# Nanobody binding to mycobacterial acyl carrier protein

The target is acyl carrier protein from Mycobacterium: MSIRDRVRRYIIEDLKWPDEPSALTDDFSLIEGRVLDSIRVLSLVQFLESEYGIEVRDTEITSQHLDTLARIENYVTTKQAPQGQESG

The starting nanobody, numbered sequentially along its chain, is: DVQLVESGGGLVQPGGSLRLSCAASGDIFTIKREGWYRQAPGKQRELVATINYRGNINYADSVKGRFTISRDNAKNTVYLQMNSLRPEDTAVYYCNAKFWTDSLEVLDYWGQGTLVTVSS

Here is the predicted structure of the unmutated complex.
């Protein structure tokens, strides 16, 4: 299962997505759509760390990384790479 | 909004100890990074210590083993225990707090500073 599809399922089932499943597209803004807030982002981060074995640093909790399914997938893929170089 | 008030600064002899406190009011966000910075006359403000919402701590190399950051979330207060003080620790110490909003924007707050003087 792709990272996007697994995270989509998590949002639908665990964060109680209230709309049609098809409305949760890869580019849907989770912040503007009020799926994420400062509390729910902690649940998402914990899920990503547990599911994919990554560490999410607090400086990486940004809309660039987490605002859409596509951005989450890119972020998780980058964190799973074997190189530990950090950007800043 | 958020206000940060430092206390505990003062004059101390080399080898002495001080404990700084930073009391925050109006803290409404859970994801945060809190810390201490210092600025000596004629120098840039530099990091001393940080603690994030998970309790992960970072120290500047110059203070490792001598300074300890801690936090009491019930009191919204961050502490800096400074031991084995040296004249080069003389600076104005600033409390800093970064909070992540619901839109994942970072709000950055600073205290007005507390002076620490280590006199030989």
């Amino acid at each position: 299962m792709s990272i996007r599809d697994r995270v989509r399922r998590y949002i639908i089932e665990d964060l109680k997505w209230p709309d049609e499943p098809s409305a949760l597209t890869d580019d849907f803004s989770l912040i503007e759509g009020r799926v994420l807030d400062s509390i729910r982002v902690l649940s998402l981060v914990q899920f990503l760390e547990s599911e994919y074995g990554i560490e999410v640093r607090d400086t990486e909790i940004t809309s660039q990384h987490l605002d859409t399914l596509a951005r989450i997938e890119n972020y998780v893929t980058t964190k799973q790479a074997p190189q530990g170089q950090e950007s800043g | 909004d958020v206000q940060l008030v430092e206390s505990g600064g003062g004059l101390v002899q080399p080898g002495g100890s001080l404990r700084l406190s930073c009391a925050a009011s109006g803290d409404i966000f859970t994801i945060k990074r809190e810390g201490w910075y210092r600025q000596a006359p004629g120098k840039q403000r530099e990091l001393v210590a940080t603690i994030n919402y998970r309790g992960n701590i970072n120290y500047a190399d110059s203070v490792k083993g001598r300074f300890t950051i801690s936090r009491d979330n019930a009191k919204n207060t961050v502490y800096l225990q400074m031991n084995s003080l040296r004249p080069e620790d003389t600076a104005v110490y600033y409390c800093n707090a970064k909070f992540w909003t619901d839109s994942l924007e970072v709000l950055d707050y600073w205290g007005q500073g507390t002076l620490v003087t280590v006199s030989s």

All structures and outcomes here come from computational prediction, and none from laboratory measurement.

## CDR3 and the nonpolar surface around target Val41

The first variant carries Leu104His in the binder's CDR3 loop, where leucine rests against target Ile31, Val41, Ile61, Thr62 and Leu66. The predicted result is much poorer binding, so the starting design remains the template for further swaps. No reliable pose emerges, but a polar imidazole plausibly suits this largely nonpolar patch badly.

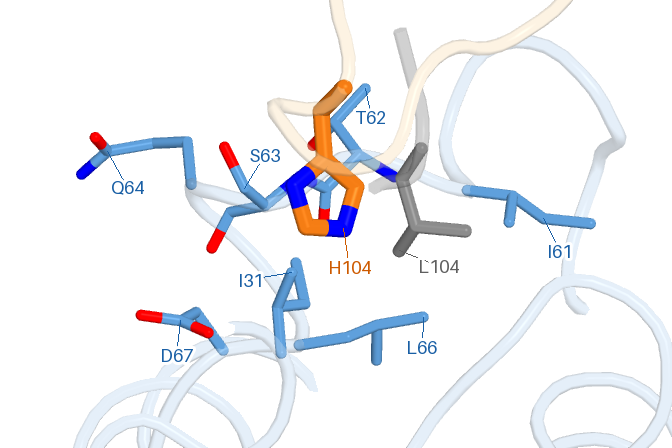
Leu104His is laid onto the template's pose, with the old side chain gray, the new one orange and target residues, including Ile31, Ile61 and Thr62, blue. Each close-up shows one of several predicted models, with close polar atoms joined by dashes; a bond that most other predictions lack is treated as absent in the text.

Leu104Tyr replaces the same leucine, on the same patch, with a phenol ring. Carrying it, the binder is expected to attach far less firmly. Its placement is uncertain, and either the ring's bulk or its hydroxyl could be responsible.

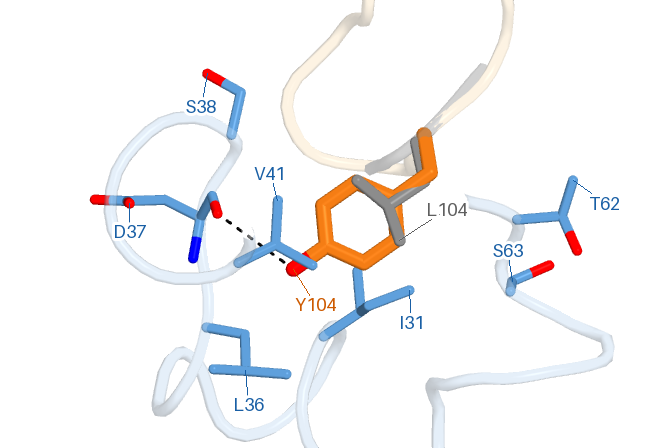
Leu104Tyr is shown with target residues including Ile31, Val41 and Thr62.

Ile31Val+Tyr53Phe trims two binder side chains. In CDR1, Ile31 touches target Val41, Leu42 and Ile61, while in CDR2, Tyr53 lies against target Leu42, Asp58 and Ile61. Predicted association is favored over the template's, and this variant becomes the template.

Phe53 keeps the tyrosine's partners, whereas Val31 makes no consistent contact. Elsewhere in the binder, Thr30 leaves target Leu42 to hydrogen-bond with Ser38, Lys32 settles against target Asp58, and Leu104 loses target Ile61 and Leu66. Smaller side chains may let the loops seat differently, although neither swap can be credited alone.

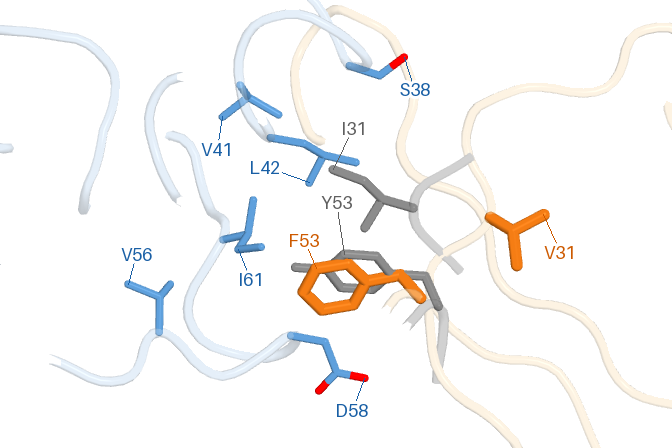
Ile31Val+Tyr53Phe is shown with target residues including Val41, Leu42, Asp58 and Ile61.

## The loops facing target Ser38 and Asp58

Thr101Phe enlarges a CDR3 residue that only grazes target Ser38. The prediction is that binding goes down. Phenylalanine also scarcely reaches Ser38, while binder Thr30 gains contact with target Leu42 and a hydrogen bond to the Ser38 backbone. These contacts do not explain the decline.

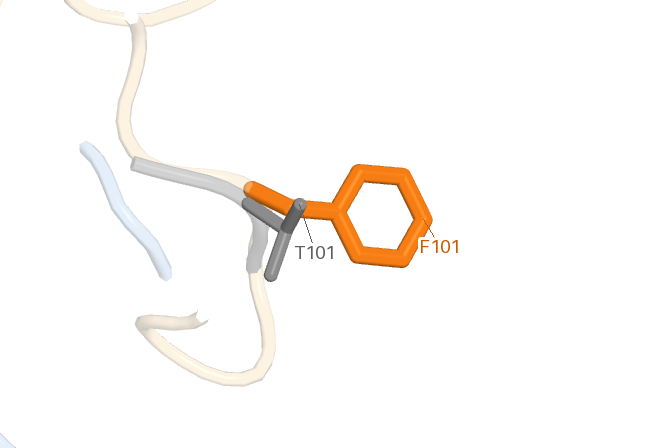
Thr101Phe is shown with no target residue near enough to draw.

Thr30Ala+Arg33Leu alters two CDR1 residues: Thr30 hydrogen-bonds to target Ser38, and Arg33 forms a salt bridge with target Asp58. In modelled binding, the variant greatly underperforms the template. It has no dependable pose. Neither new side chain can supply the old polar interaction, a likely cost that cannot be divided between the swaps.

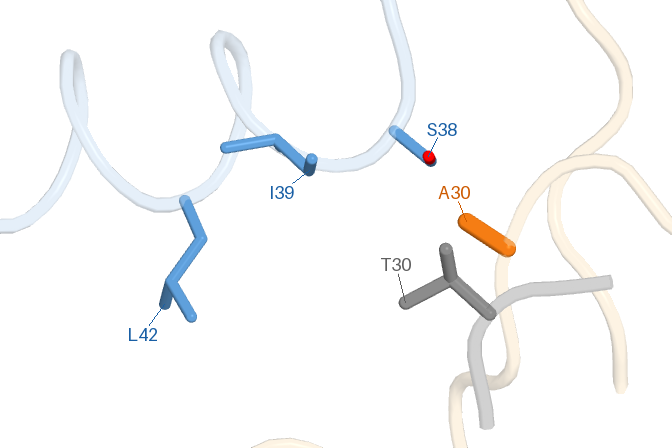
The Thr30Ala swap is shown beside target Ser38, Ile39 and Leu42.

In Lys32Ile+Phe53Leu, the binder exchanges a lysine salt-bridged to target Asp58 and a ring lying on target Leu42, Asp58 and Ile61 for aliphatic side chains. The computed outcome is much poorer binding. The complex cannot be placed with confidence, and the cause could be lost polarity beside Asp58, reduced packing, or both.

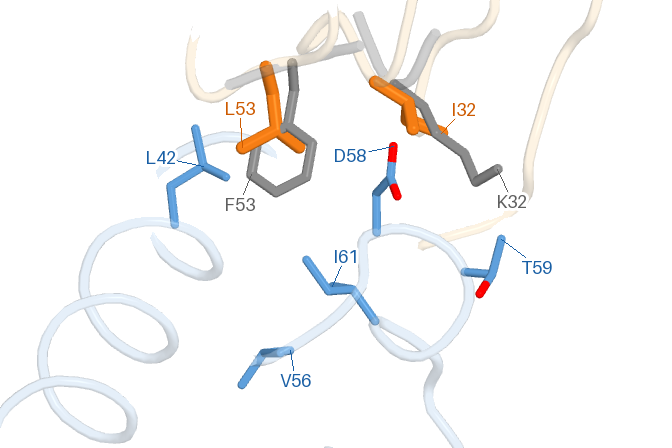
Lys32Ile+Phe53Leu appears with target residues including Leu42, Asp58 and Ile61.

Asp102Asn neutralizes a CDR3 residue that hydrogen-bonds to the side chain and backbone of target Ser38 while pressing against the like-charged target Asp37. With this swap, the binder is expected to attach about as firmly, and the template is unchanged. Asparagine keeps the hydrogen bonds and packing without the charge conflict, and binder Thr30 regains target Leu42. Hydrogen-bond geometry therefore seems to matter more here than charge.

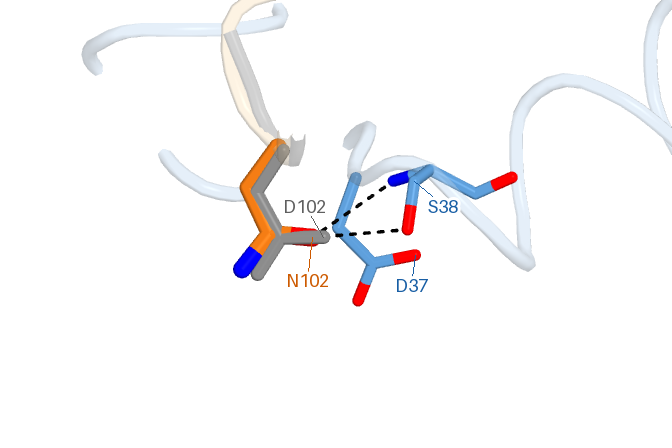
Asp102Asn is shown beside target Asp37 and Ser38.

Lys32Tyr+Asp102Gln replaces the binder lysine paired with target Asp58 and the aspartate bonded to target Ser38. Predicted association is strongly disfavored relative to the template's, and no trustworthy pose results. Glutamine, one methylene longer than the tolerated asparagine, may overreach Ser38, but the bulky tyrosine could equally be at fault.

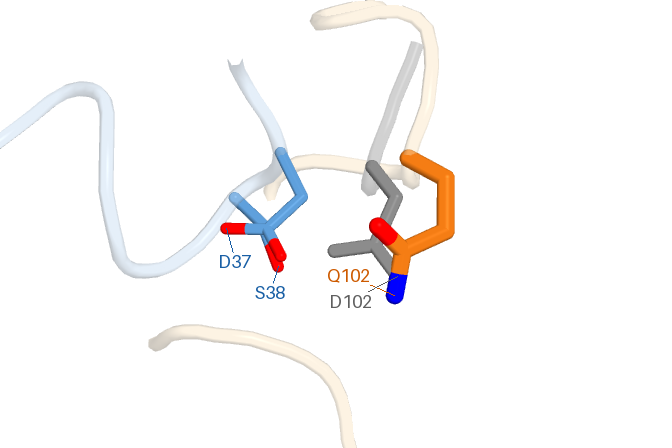
The Asp102Gln swap appears with target Asp37 and Ser38.

Arg33His changes only the CDR1 arginine that pairs with target Asp58. Binding is predicted to fall sharply. Although the new contacts are unresolved, histidine is shorter and mostly uncharged, which suggests that Asp58 needs a positive partner with sufficient reach.

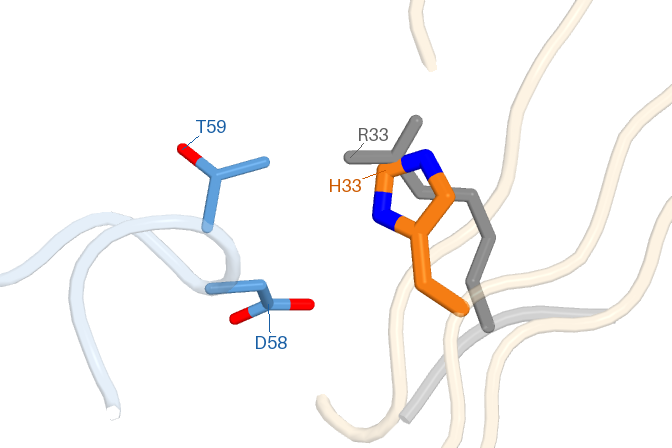
Arg33His is shown near target Asp58 and Thr59.

Leu104Phe puts a nonpolar ring where the binder's leucine now touches target Ile31, Val41 and Thr62. The variant's modelled binding falls far short of the template's. Phenylalanine keeps those partners and adds target Leu36 and Asp37, while binder Thr30 gains target Leu42 and a bond to the Ser38 backbone. However, binder Trp100 loses its hydrogen bond to the backbone of target Ile61. The ring may displace CDR3, so that wider contact comes with a poorer fit.

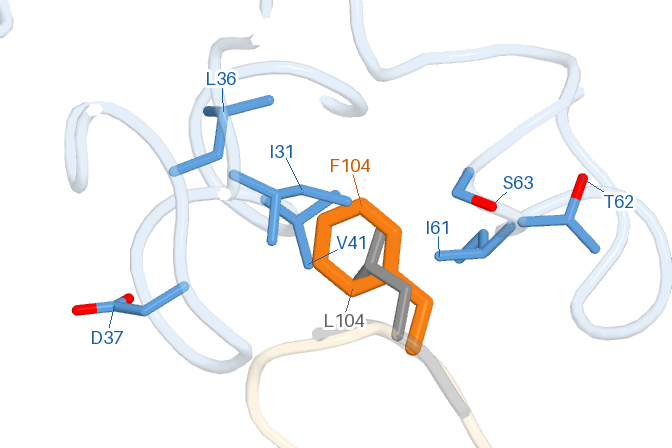
Leu104Phe is shown among target residues including Ile31, Leu36, Asp37, Val41 and Thr62.

Arg33Tyr+Asp102Ala changes the binder's salt-bridge partner for target Asp58 and its CDR3 hydrogen-bond partner for target Ser38. The predicted result is much weaker binding. Tyr33 offers Asp58 a hydrogen bond in place of the charge pair, and Ala102 merely brushes target Ile31, Leu36, Asp37 and Ser38. Both sites appear weakened, in unknown proportions.

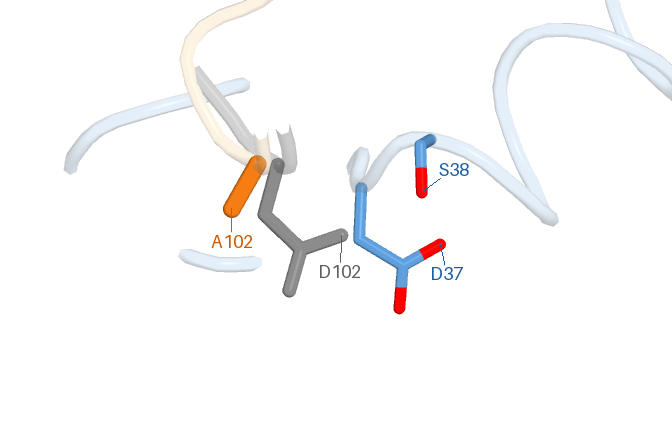
The Asp102Ala swap is shown with target Asp37 and Ser38.

Lys32Gln substitutes a neutral amide for the CDR1 lysine that leans on target Asp58 and pairs with its charge. Carrying it, the binder is expected to attach more firmly, and this variant becomes the template. Glutamine still lies against Asp58 but now hydrogen-bonds to its backbone. Because binder Arg33 already engages the carboxylate, a backbone bond may be worth more than another positive charge.

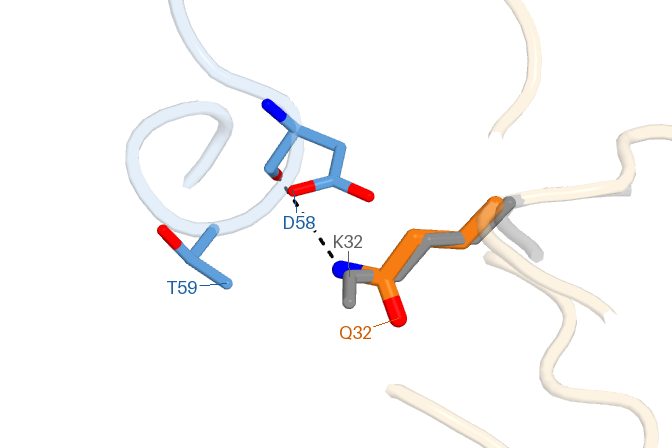
Lys32Gln is shown beside target Asp58 and Thr59.

Asp102Leu places a hydrocarbon of similar shape where the binder's aspartate meets target Asp37 and bonds to Ser38. Computed association is heavily disfavored relative to the template's. Leucine only skims target Ile31, Leu36, Asp37 and Ser38, although binder Leu104 now reaches Ser38. Since neutral asparagine is tolerated, the missing hydrogen bonds are the likely cause.

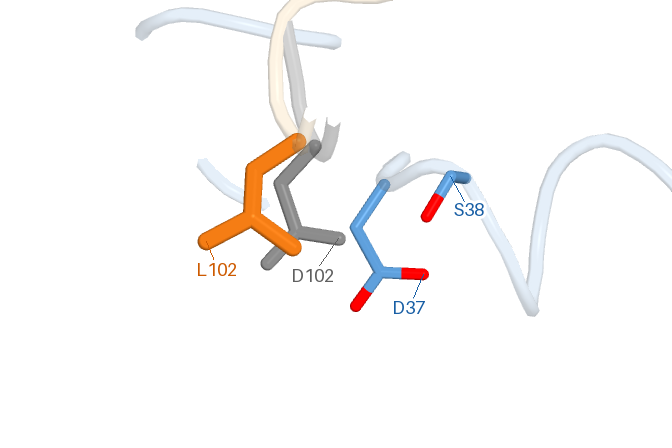
Asp102Leu appears next to target Asp37 and Ser38.

## CDR2 and CDR3 across the binding site

Phe53Arg introduces a positive charge where the CDR2 ring covers target Leu42, Asp58 and Ile61. Predicted binding is essentially flat, and the template keeps phenylalanine. Arg53 retains Leu42 and Asp58, gives up Ile61 and forms a salt bridge with Asp58.

Meanwhile, binder Arg33 and Gln32 lose their bonds to that aspartate, binder Trp100 leaves target Leu42, and binder Thr30 gains a bond to the backbone of target Ser38. The new salt bridge apparently replaces existing interactions instead of adding to them.

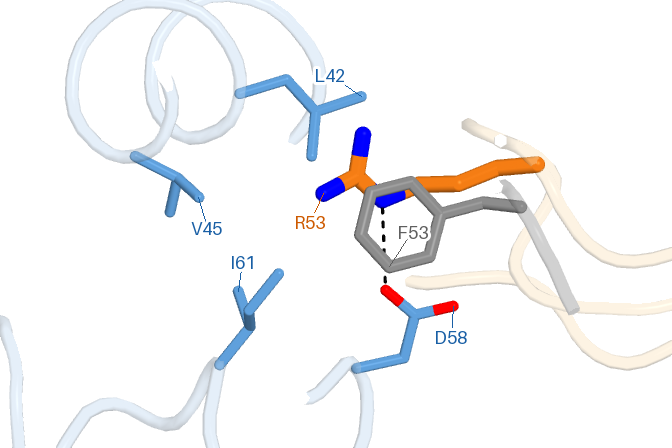
Phe53Arg is shown with target Leu42, Val45, Asp58 and Ile61.

Leu104Ser shortens the binder residue that sits against target Ile31, Val41 and Thr62. In predicted binding, the variant trails the template by a wide margin, and its pose is undetermined. Serine is probably too small and polar to cover the patch. Together with the ring substitutions, this points to a need for a medium-sized aliphatic side chain.

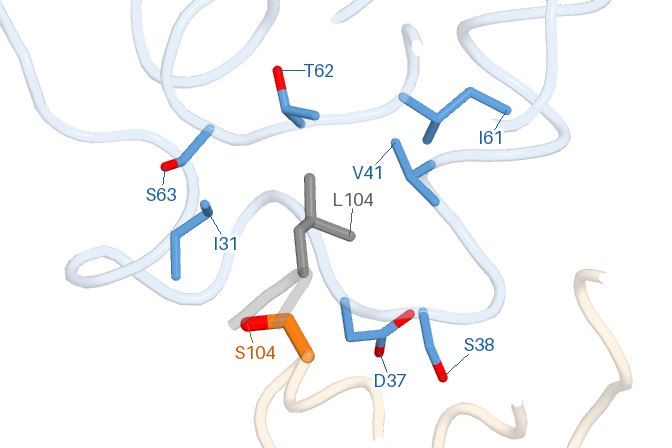
Leu104Ser is laid onto the template's pose near target residues including Ile31, Val41 and Thr62.

Arg54Ile+Asp102Arg alters both loops. Binder Arg54 forms a salt bridge with target Glu49 and a hydrogen bond to the backbone of target Val56, while binder Asp102 engages target Asp37 and Ser38. The computed outcome is much poorer binding, without a credible pose. Isoleucine cannot make the old polar contacts, and arginine, although opposite in charge to Asp37, may be too long to bond with Ser38. Either could explain the loss.

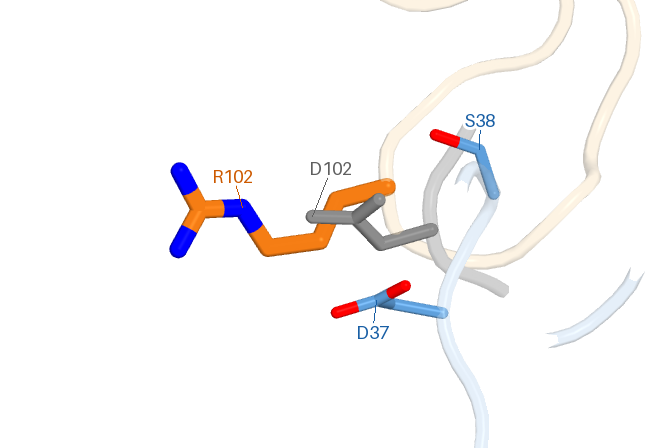
The Asp102Arg swap is laid onto the template's pose beside target Asp37 and Ser38.

Arg54Lys exchanges the guanidinium group that meets target Glu49 and Val56 for an amine. With it, the binder is expected to hold more firmly, and the variant becomes the template. Lysine preserves both the salt bridge and the backbone hydrogen bond. Its smaller charged end may fit more easily, but the contacts themselves do not explain the gain.

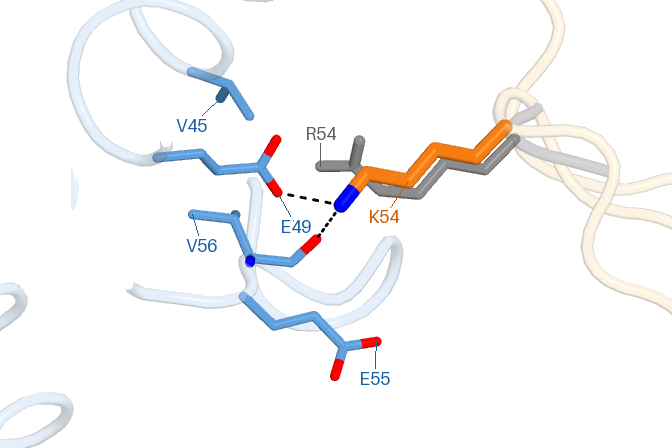
Arg54Lys is shown with target Val45, Glu49, Glu55 and Val56.

Asn52Arg+Leu104Thr replaces a CDR2 asparagine that hardly reaches target Asp58 and the CDR3 leucine on target Ile31, Val41 and Thr62. Predicted association is far less favorable than the template's, and no clear pose emerges. Threonine may share serine's shortcomings, though crowding by the new arginine cannot be excluded.

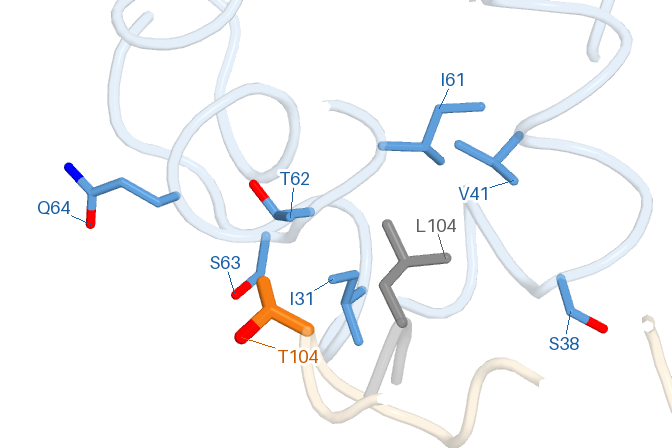
The Leu104Thr swap is laid onto the template's pose near target residues including Ile31, Val41 and Thr62.

## The interface as a whole

The best design carries Ile31Val+Lys32Gln+Tyr53Phe+Arg54Lys and is predicted to bind far better than the starting nanobody, with a confidently modelled interface.

Its sequence is: DVQLVESGGGLVQPGGSLRLSCAASGDIFTVQREGWYRQAPGKQRELVATINFKGNINYADSVKGRFTISRDNAKNTVYLQMNSLRPEDTAVYYCNAKFWTDSLEVLDYWGQGTLVTVSS

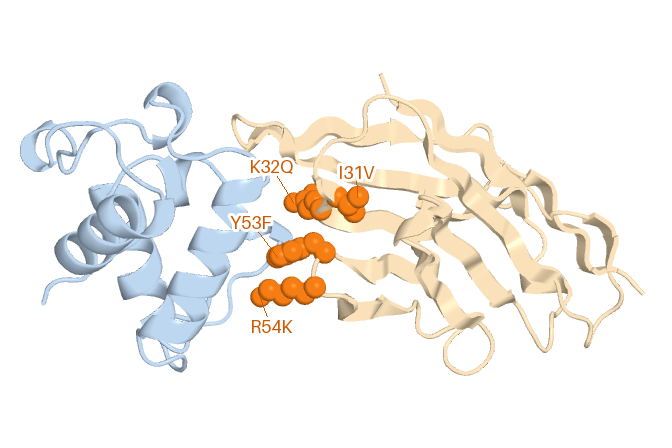
The final complex shows the target in pale blue and the binder in pale orange, with side chains that differ from the start as orange spheres.

The predictions favor closely fitted nonpolar contacts supported by specific polar ones. Binder position 104 is best served by leucine, against target Ile31, Val41 and Thr62. Binder Phe53 and Trp100 cover target Leu42, Asp58 and Ile61, and the tryptophan also bonds to the Ile61 backbone. Arginine is tolerated at position 53, while position 100 remains untested.

Among the binder's polar residues, the predictions favor glutamine at 32 and arginine at 33 for the backbone and carboxylate of target Asp58, respectively, and lysine at 54 for target Glu49 and Val56. Target Ser38 calls for a short hydrogen-bonding side chain at 102, either aspartate or asparagine, and also bonds to binder Thr30.

The same predictions argue against rings or small polar residues at binder position 104, histidine at 33, phenylalanine at 101 and leucine at 102. They also discourage nonpolar replacements for the other polar contacts, although that evidence comes only from paired swaps.